# Exploring a minibinder against an archease domain

An arginine projects from a helix of the target, an archease domain-containing protein from Desulfatitalea, with a glutamate beside it and a tyrosine one turn away. Arginine is a versatile partner: its charged tip can form salt bridges and hydrogen bonds, and its flat face and long stem can support other side chains.

Target sequence: MSETSQRYFRVFEHTADLGLEIFGADPQALFVNAGRALYEVLVPLEGQPPENRRRQRIEAQGEDWADLMVNWLRELLYLFNGDQQVVIAIDLESLAENALQATVTTTDFDPDQYRVEFEIKAVTYHQVIVAPYEDGWRARVIFDV

Starting binder, 63 residues: EERYRVFIRVDAPEEEKERIAEEVRAFLAERLGEDWRIYVNAELERDKSLQILVNVRERPAER

A model of the two together, with the target as the first chain:
């Protein structure tokens, strides 16, 4: 069984930065997978069911796919950094090249229960890619840590 | 519970981003006090301008 070699994302590192390369069959899957990958790296959940859940609407806009991805991930990162919420589910309700709407399910961050693996400061535009790749789509995003 | 998010665009060098963000955070913290949570971050936009994100959230009432 070869599950980890077929993951929808992988981490790559630069000395001071963290990079994610994310894959999806189409833009819908790519954007959902990017948000999931961000939180798997940021706050890996240990499988305990979250006790407090909130649903929050997120809207984002962009000039092109890459700009939209950066703004999408910034909204998601902000939920953790700004509101101490951990994203546990994503429902991407609409997606176009220049705009998206989603509802996310979050739980309160509990430092006694969750561990932060990376302290991510920002989503950067450095070398960002969002484009078709092979039979699907690929994103590459670099984070300031 | 009230929440405010403000974006400020500043024409400043990238190396100033952390200093500017901390100055904004400190300025707001001094004036808003303990009833508010303050988050400030700065990062370059595509056009090389510096965008400062400011989020201010009223602490929830205890139940």
């Amino acid at each position: 069984m070869s599950e980890t070699s077929q993951r929808y994302f992988r981490v790559f590192e630069h000395t001071a930065d963290l990079g994610l390369e994310i894959f999806g069959a189409d833009p819908q899957a790519l954007f959902v997978n990017a948000g999931r990958a961000l939180y798997e790296v940021l706050v890996p959940l240990e499988g305990q069911p979250p006790e407090n859940r909130r649903r929050q609407r997120i809207e984002a806009q962009g000039e092109d796919w890459a700009d939209l991805m950066v703004n999408w991930l910034r909204e998601l990162l902000y939920l953790f950094n700004g509101d101490q919420q951990v994203v546990i589910a994503i429902d991407l309700e609409s997606l176009a090249e220049n705009a998206l709407q989603a509802t996310v399910t979050t739980t309160d961050f509990d430092p006694d229960q969750y561990r932060v693996e990376f302290e991510i400061k920002a989503v950067t535009y450095h070398q960002v890619i969002v484009a078709p790749y092979e039979d699907g789509w690929r994103a590459r995003v670099i984070f300031d840590v | 519970e009230e929440r405010y998010r403000v974006f400020i665009r500043v024409d400043a060098p990238e190396e100033e981003k952390e200093r500017i963000a901390e100055e904004v955070r400190a300025f707001l913290a001094e004036r808003l006090g303990e009833d508010w949570r303050i988050y400030v971050n700065a990062e370059l936009e595509r056009d090389k301008s510096l965008q400062i994100l400011v989020n201010v959230r009223e602490r929830p009432a205890e139940r």

That arginine is the target's Arg74, and its neighbours are Glu75 and Tyr78. The starting binder had no reliably predicted position on the target. Each step changed the running best binder and was compared with it. All structures and effects described here were computed from models of the interface, not measured.

## Arg37 to Ala

Changing Arg37 to Ala, in the binder's second strand, was predicted to be neutral. Neither version docked convincingly, so no contacts could be compared. The starting design remained the running best.

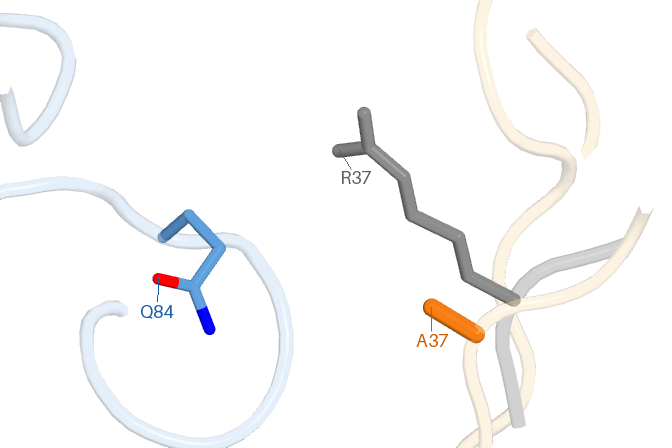
Arg37 to Ala near the target's Gln84, with the old side chain gray, the new one orange and target residues blue, as in all the close-ups. Here and below, any dashes link polar atoms that lie close in one sampled model; only those that persist from model to model count as bonds in the text.

## Arg5 to His

With Arg5 changed to His in the first strand, predicted affinity fell. The binder's placement was uncertain both before and after, leaving no structural explanation. The change was dropped.

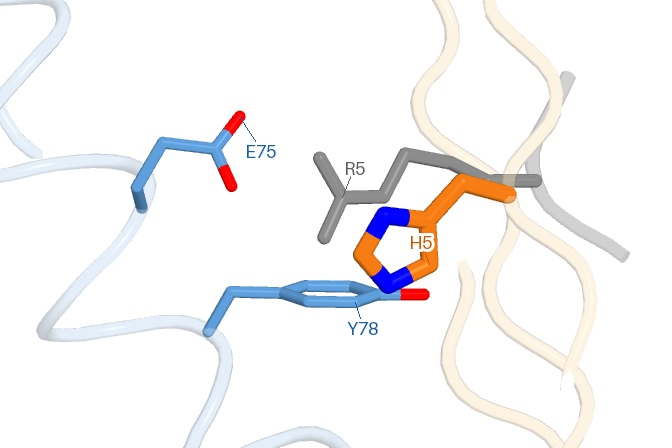
Arg5 to His, with the target's Glu75 and Tyr78.

## Glu43 to Tyr

Changing Glu43 to Tyr in the second strand improved the modelled interface. The binder now took up a definite position, with Tyr43 resting against the target's Arg74 and Ala122. An aromatic ring can lie along an arginine while covering a small nonpolar neighbour, which may have provided an anchor that glutamate could not. This became the running best.

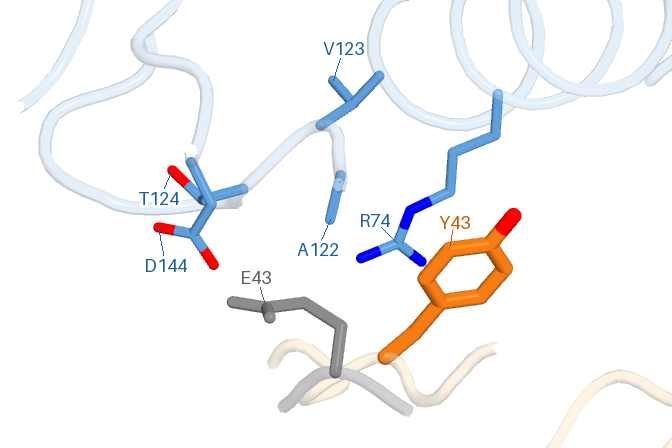
Glu43 to Tyr, with target residues including Arg74 and Ala122.

## Arg5 to His, Tyr43 to Ser and Arg46 to Val

Together, Arg5 to His, Tyr43 to Ser and Arg46 to Val were predicted to be strongly deleterious. The binder lost its defined placement. Its Arg5 had formed a salt bridge with the target's Glu75 and leaned on Tyr78, while Arg46, in a loop, had paired with the target's Asp64 and lain against Tyr125. The Tyr43 ring was removed too, so the blame could not be divided. None of the changes was kept.

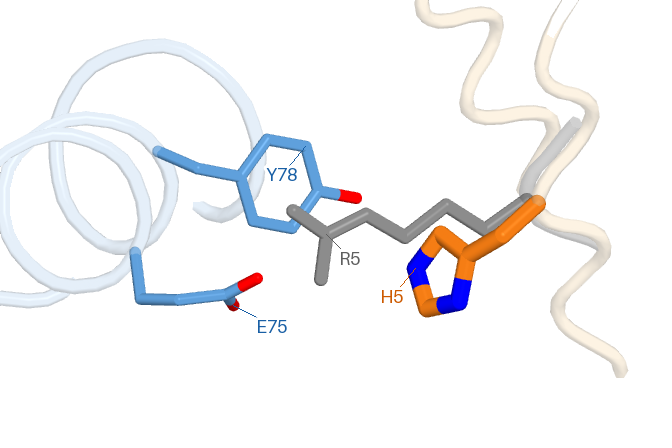
Arg5 to His beside the target's Glu75 and Tyr78, with the variant overlaid on the earlier design's pose.

## Arg37 to His, Tyr43 to Phe and Glu45 to Phe

Predicted affinity fell sharply when Arg37 became His, Tyr43 became Phe and Glu45 became Phe, all in the second strand. Arg37 had hydrogen-bonded to the target's Gln84, and Glu45 had formed a salt bridge with the target's Arg74. The variant, which was discarded, had no dependable docking. Phe preserves the ring at 43, but the accompanying changes obscured whether the tyrosine hydroxyl mattered.

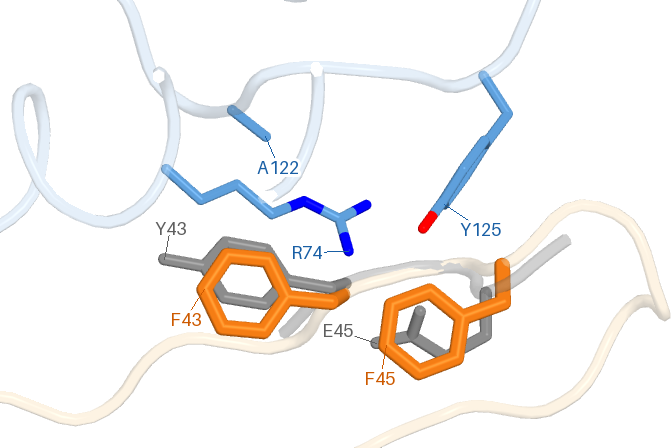
Tyr43 to Phe and Glu45 to Phe, overlaid on the earlier design's pose near the target's Arg74, Ala122 and Tyr125.

## Asp47 to Gly

The variant with Asp47 changed to Gly was predicted to bind much more weakly. Asp47 had made no lasting contact with the target, so contacts did not explain why the docking became uncertain. Glycine may have loosened the binder loop that also carries Arg46. Asp47 stayed.

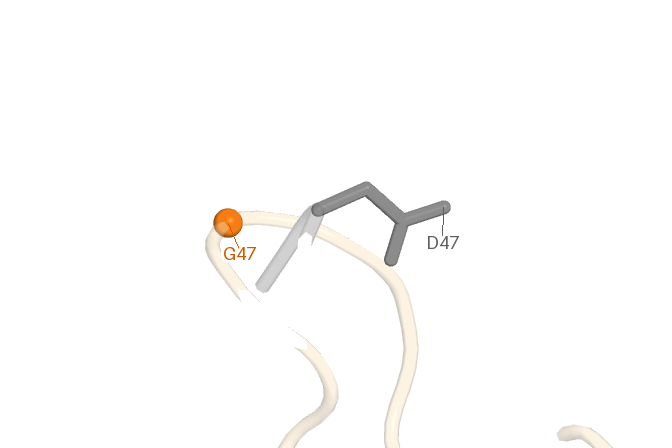
Asp47 to Gly, overlaid on the earlier design's pose, with no target residue near enough to draw.

## Arg37 to Phe, Glu45 to Gln and Asn55 to Gly

Combining Arg37 to Phe, Glu45 to Gln and Asn55 to Gly greatly improved the modelled interface. Phe37 gave up the hydrogen bond to the target's Gln84 and only grazed Asn81, Gly82 and Gln84. Gln45 hydrogen-bonded to the target's Arg74 in place of the old salt bridge. In the third strand, Asn55 had touched and hydrogen-bonded to the target's Tyr78, which Gly55 scarcely reached.

These sparser contacts did not explain the gain. Perhaps the binder's sheet settled more comfortably against the target, but no single change could be credited. All three entered the running best.

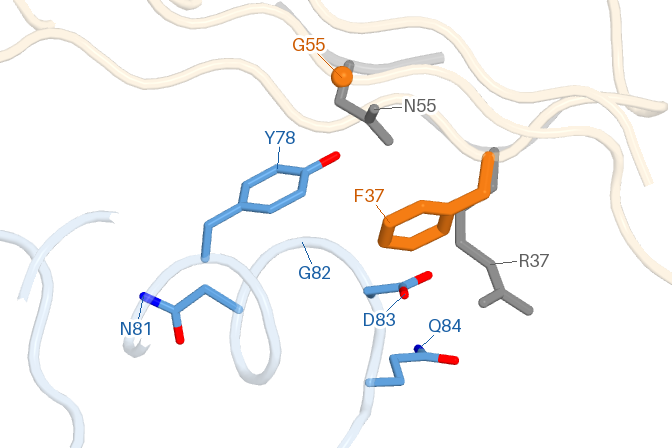
Arg37 to Phe and Asn55 to Gly, with target residues including Tyr78, Asn81, Gly82 and Gln84.

## Lys17 to Asn, Tyr43 to Asp and Arg46 to Lys

Changing Lys17 to Asn, Tyr43 to Asp and Arg46 to Lys was predicted to diminish binding. Position 17, in the binder's first helix, lost its salt bridge to the target's Asp144. Asp43 paired with the target's Arg74 but no longer covered Ala122. Lys46 bridged to the target's Glu63 as well as Asp64, and lay against Asp67 and Tyr125.

The binder also lost hydrogen bonds from Asn41 to the backbone of the target's Lys121 and from Gln45 to Arg74. The new charge pairs apparently did not offset the losses, and the set was rejected.

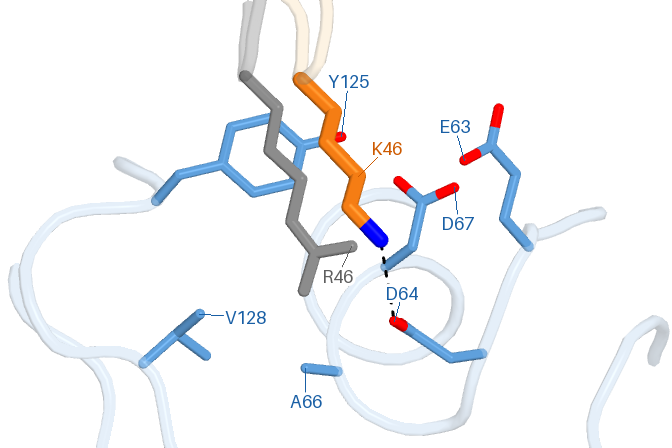
Arg46 to Lys, with target residues including Glu63, Asp64, Asp67 and Tyr125.

## Glu1 to Arg, Leu44 to Gly and Gln45 to Tyr

The modelled interface deteriorated badly with Glu1 to Arg, Leu44 to Gly and Gln45 to Tyr. No trustworthy placement remained. Glu1, at the binder's tip, had lacked a regular partner, but the Leu44 backbone and Gln45 had both hydrogen-bonded to the target's Arg74. Glycine may have weakened the strand, or tyrosine may have fitted poorly. None was carried forward.

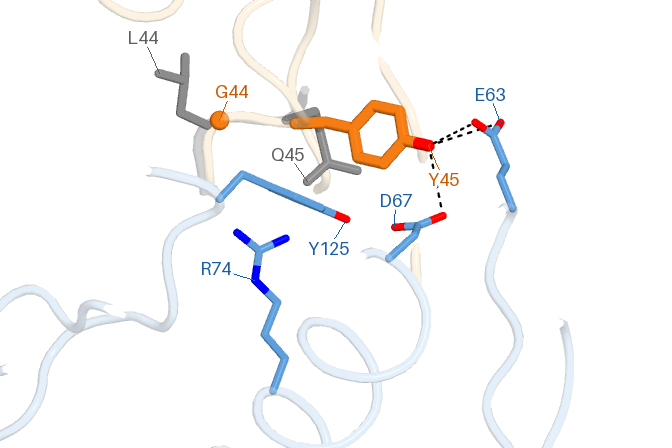
Gln45 to Tyr and Leu44 to Gly, with the target's Glu63, Asp67, Arg74 and Tyr125.

## Asn41 to Ser

Predicted affinity held about level when Asn41 became Ser in the second strand. The shorter side chain lost the hydrogen bond to the backbone of the target's Lys121, while the binder's Tyr39 gained one to the target's Asn81. One may have compensated for the other. The running best kept Asn41.

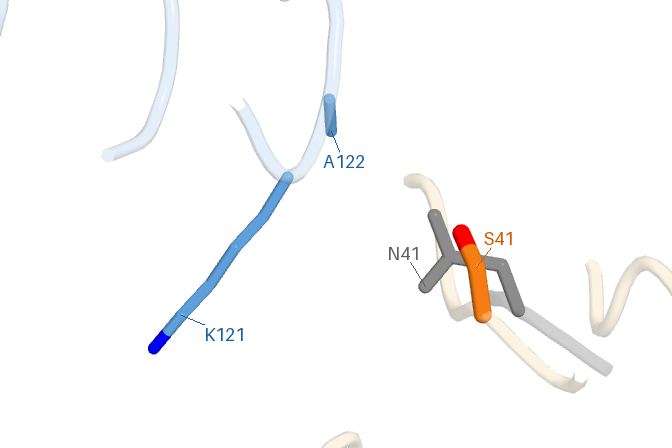
Asn41 to Ser, with the target's Lys121 and Ala122.

## Tyr43 to Arg

On its own, Tyr43 to Arg was predicted to be highly deleterious. The ring's contacts with the target's Arg74 and Ala122 gave way to an uncertain docking. A positive charge beside Arg74 would probably be repelled, and a flexible chain may cover this patch less well than a ring. Tyr43 was retained.

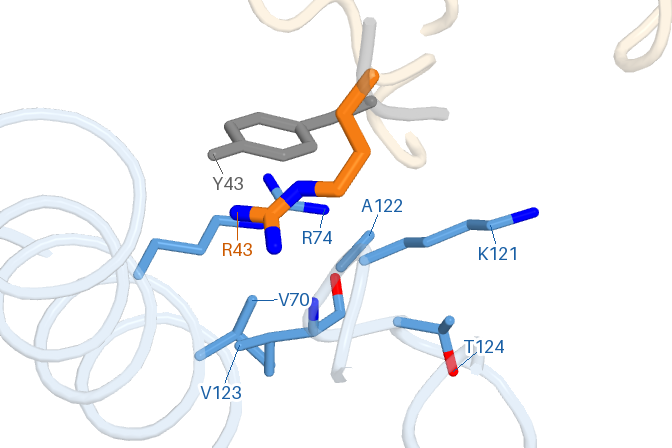
Tyr43 to Arg, overlaid on the earlier design's pose among target residues including Arg74, Lys121 and Ala122.

## Arg5 to His, on the current design

Changing Arg5 to His was now predicted to boost binding. His5 hydrogen-bonded to the target's Glu75 instead of forming a salt bridge, and still rested on Tyr78. The binder's Phe7 came into contact with the target's Arg74 and Glu75, and its Arg46 added a salt bridge to Glu63, although Lys17 lost the one to Asp144.

The compact histidine may have let the first strand sit closer. The same change had lowered predicted affinity in the starting design, so its value seemingly depended on the rest of the interface. This variant became the running best.

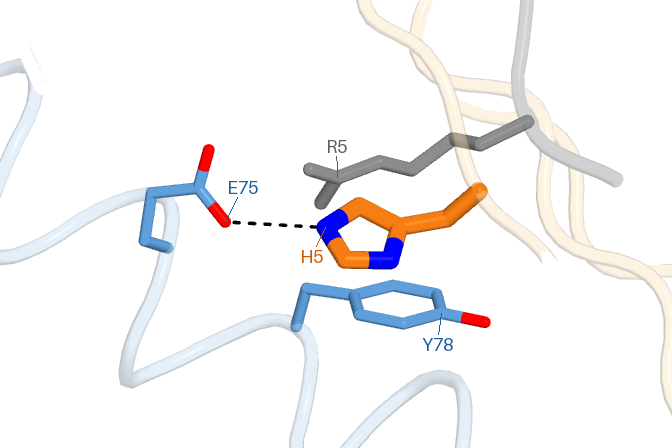
Arg5 to His in the current design, with the target's Glu75 and Tyr78.

## Leu53 to Arg

Replacing Leu53 with Arg in the third strand made predicted affinity fall steeply. Like leucine, Arg53 lay against the target's Tyr78, and it added a salt bridge to Glu75. The binder's Lys17 also regained the target's Asp144. However, the binder lost the His5 hydrogen bond to Glu75 and the Phe7 contacts with Arg74 and Glu75. The longer side chain probably crowded out its own neighbours, and Leu53 stayed.

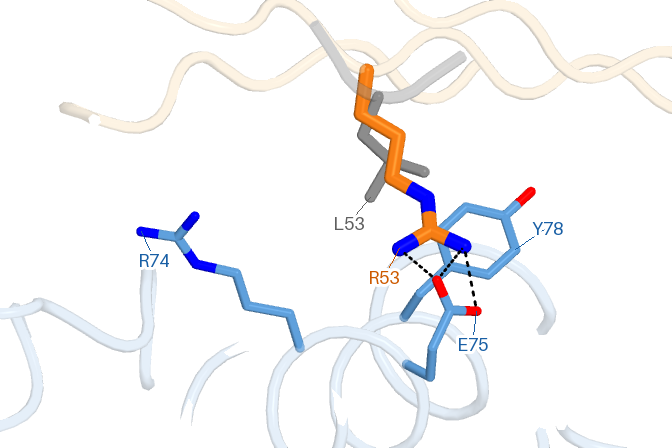
Leu53 to Arg, with the target's Arg74, Glu75 and Tyr78.

## Leu44 to Glu

Leu44 to Glu was predicted to diminish binding greatly. The backbone hydrogen bond to the target's Arg74 disappeared, leaving only glancing contact with Arg74 and Tyr125. The binder's Arg46 also lost its salt bridge to the target's Glu63. Since leucine had bonded through its backbone, the effect was probably indirect, perhaps a shift of the strand's end. The change was dropped.

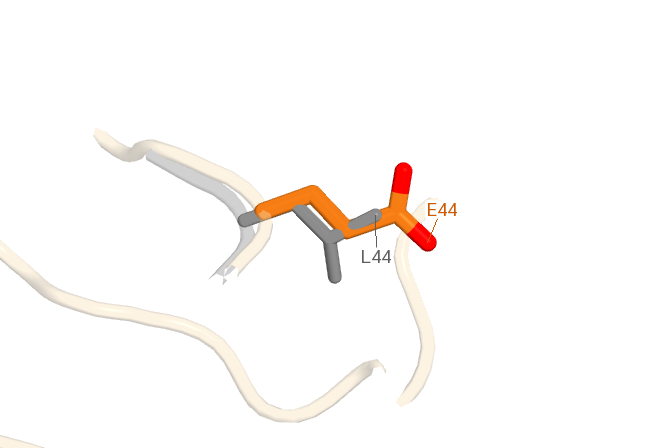
Leu44 to Glu, with no target residue close enough to show.

## Arg57 to His

With Arg57 changed to His in the third strand, the binder was predicted to bind about as tightly as before. His57 kept the hydrogen bond to the target's Gln84 but lost the salt bridge to Asp83, suggesting that this charge pair contributed little. The running best kept Arg57.

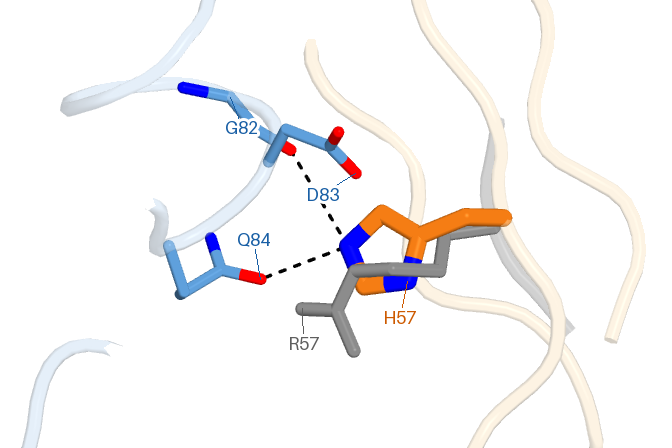
Arg57 to His, with the target's Gly82, Asp83 and Gln84.

## Glu18 to Asp

Changing Glu18 to Asp in the first helix left the modelled interface essentially unchanged. Neither residue engaged the target consistently, and the charge was preserved. Glu18 remained.

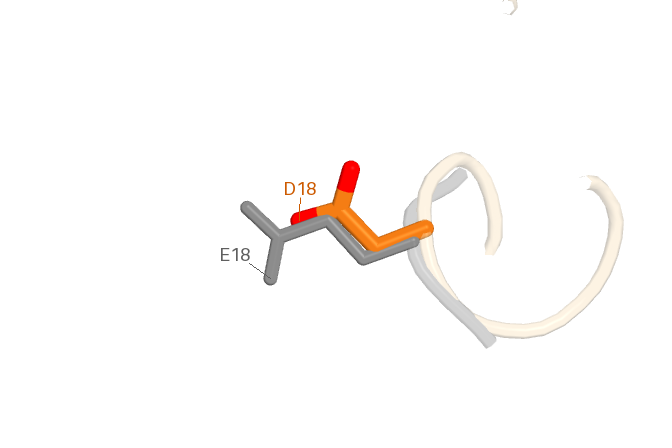
Glu18 to Asp, with no target residue within drawing range.

## Arg46 to Gln

The variant with Arg46 changed to Gln was predicted to bind far more weakly. Arg46 had bridged to the target's Glu63 and Asp64 while lying against Tyr125, and without it the binder had no settled position. Lysine had kept such contacts earlier, albeit in a poorer variant, so this acidic loop probably needs a long, positive side chain opposite it. Arg46 was kept.

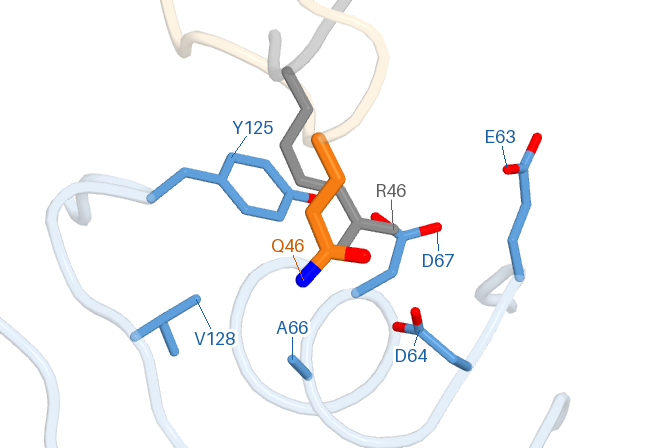
Arg46 to Gln, with target residues including Glu63, Asp64 and Tyr125.

## Leu44 to Lys

Leu44 to Lys was predicted to be neutral. The backbone hydrogen bond to the target's Arg74 survived. Position 44 therefore did not require leucine, and the contrast with glutamate suggested that negative charge was the problem, possibly because the target is acidic nearby. The running best kept Leu44.

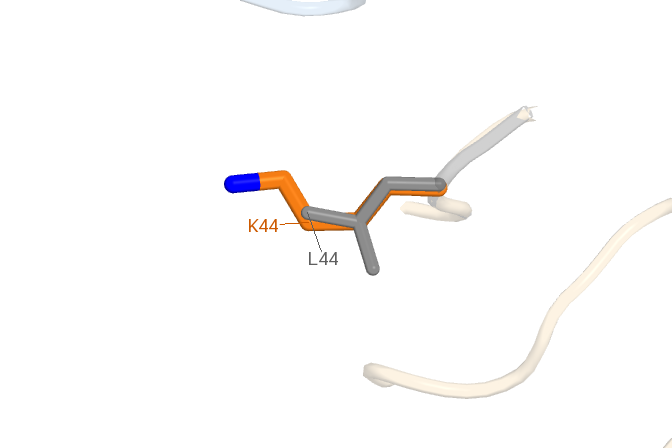
Leu44 to Lys, with no target residue near enough to appear.

## Gln51 to Glu

When Gln51 became Glu in the third strand, the modelled interface deteriorated markedly. Gln51 had hydrogen-bonded to the target's Arg74, but Glu51 hardly reached it despite the opposite charge. The binder's Phe7 also lost contact with the target's Glu75. Acidic target residues around Arg74 may have repelled the new carboxylate. Gln51 was retained.

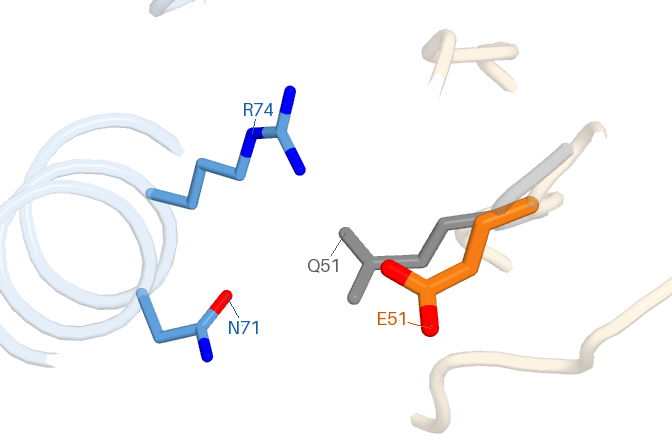
Gln51 to Glu, with the target's Asn71 and Arg74.

## The resulting design

The best design overall carried Arg5 to His, Arg37 to Phe, Glu43 to Tyr, Glu45 to Gln and Asn55 to Gly. It was predicted to bind much more tightly than the start, with a confidently modelled interface.

Final binder: EERYHVFIRVDAPEEEKERIAEEVRAFLAERLGEDWFIYVNAYLQRDKSLQILVGVRERPAER

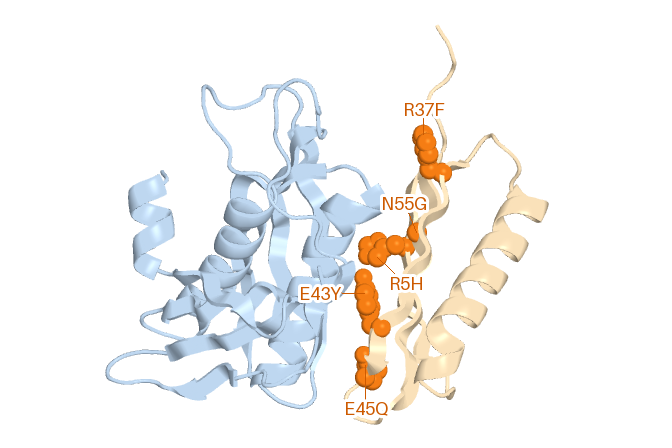
The whole final complex, with the target pale blue, the binder pale orange and side chains that differ from the start as orange spheres.

## What this target wants from a binder

The predictions favored surrounding the target's Arg74 with rings and neutral hydrogen-bonding groups: Tyr43 and Phe7 against it, and Gln45, Gln51 and the backbone of residue 44 bonded to it. They also favored a long, positive side chain at binder position 46, facing the target's Glu63, Asp64 and Tyr125.

The target's Tyr78 was covered by the binder's His5, Tyr39 and Leu53, with histidine preferred at 5 only once the binder was well seated. Phe37 and Gly55 were supported only as a set with Gln45. Binder positions 18, 41 and 57 tolerated the changes tried.

The models argued against arginine at binder positions 43 and 53, glutamate at 44 and 51, glutamine at 46 and glycine at 47. An added salt bridge was no guarantee of higher predicted affinity, particularly when neighbouring contacts were lost with it.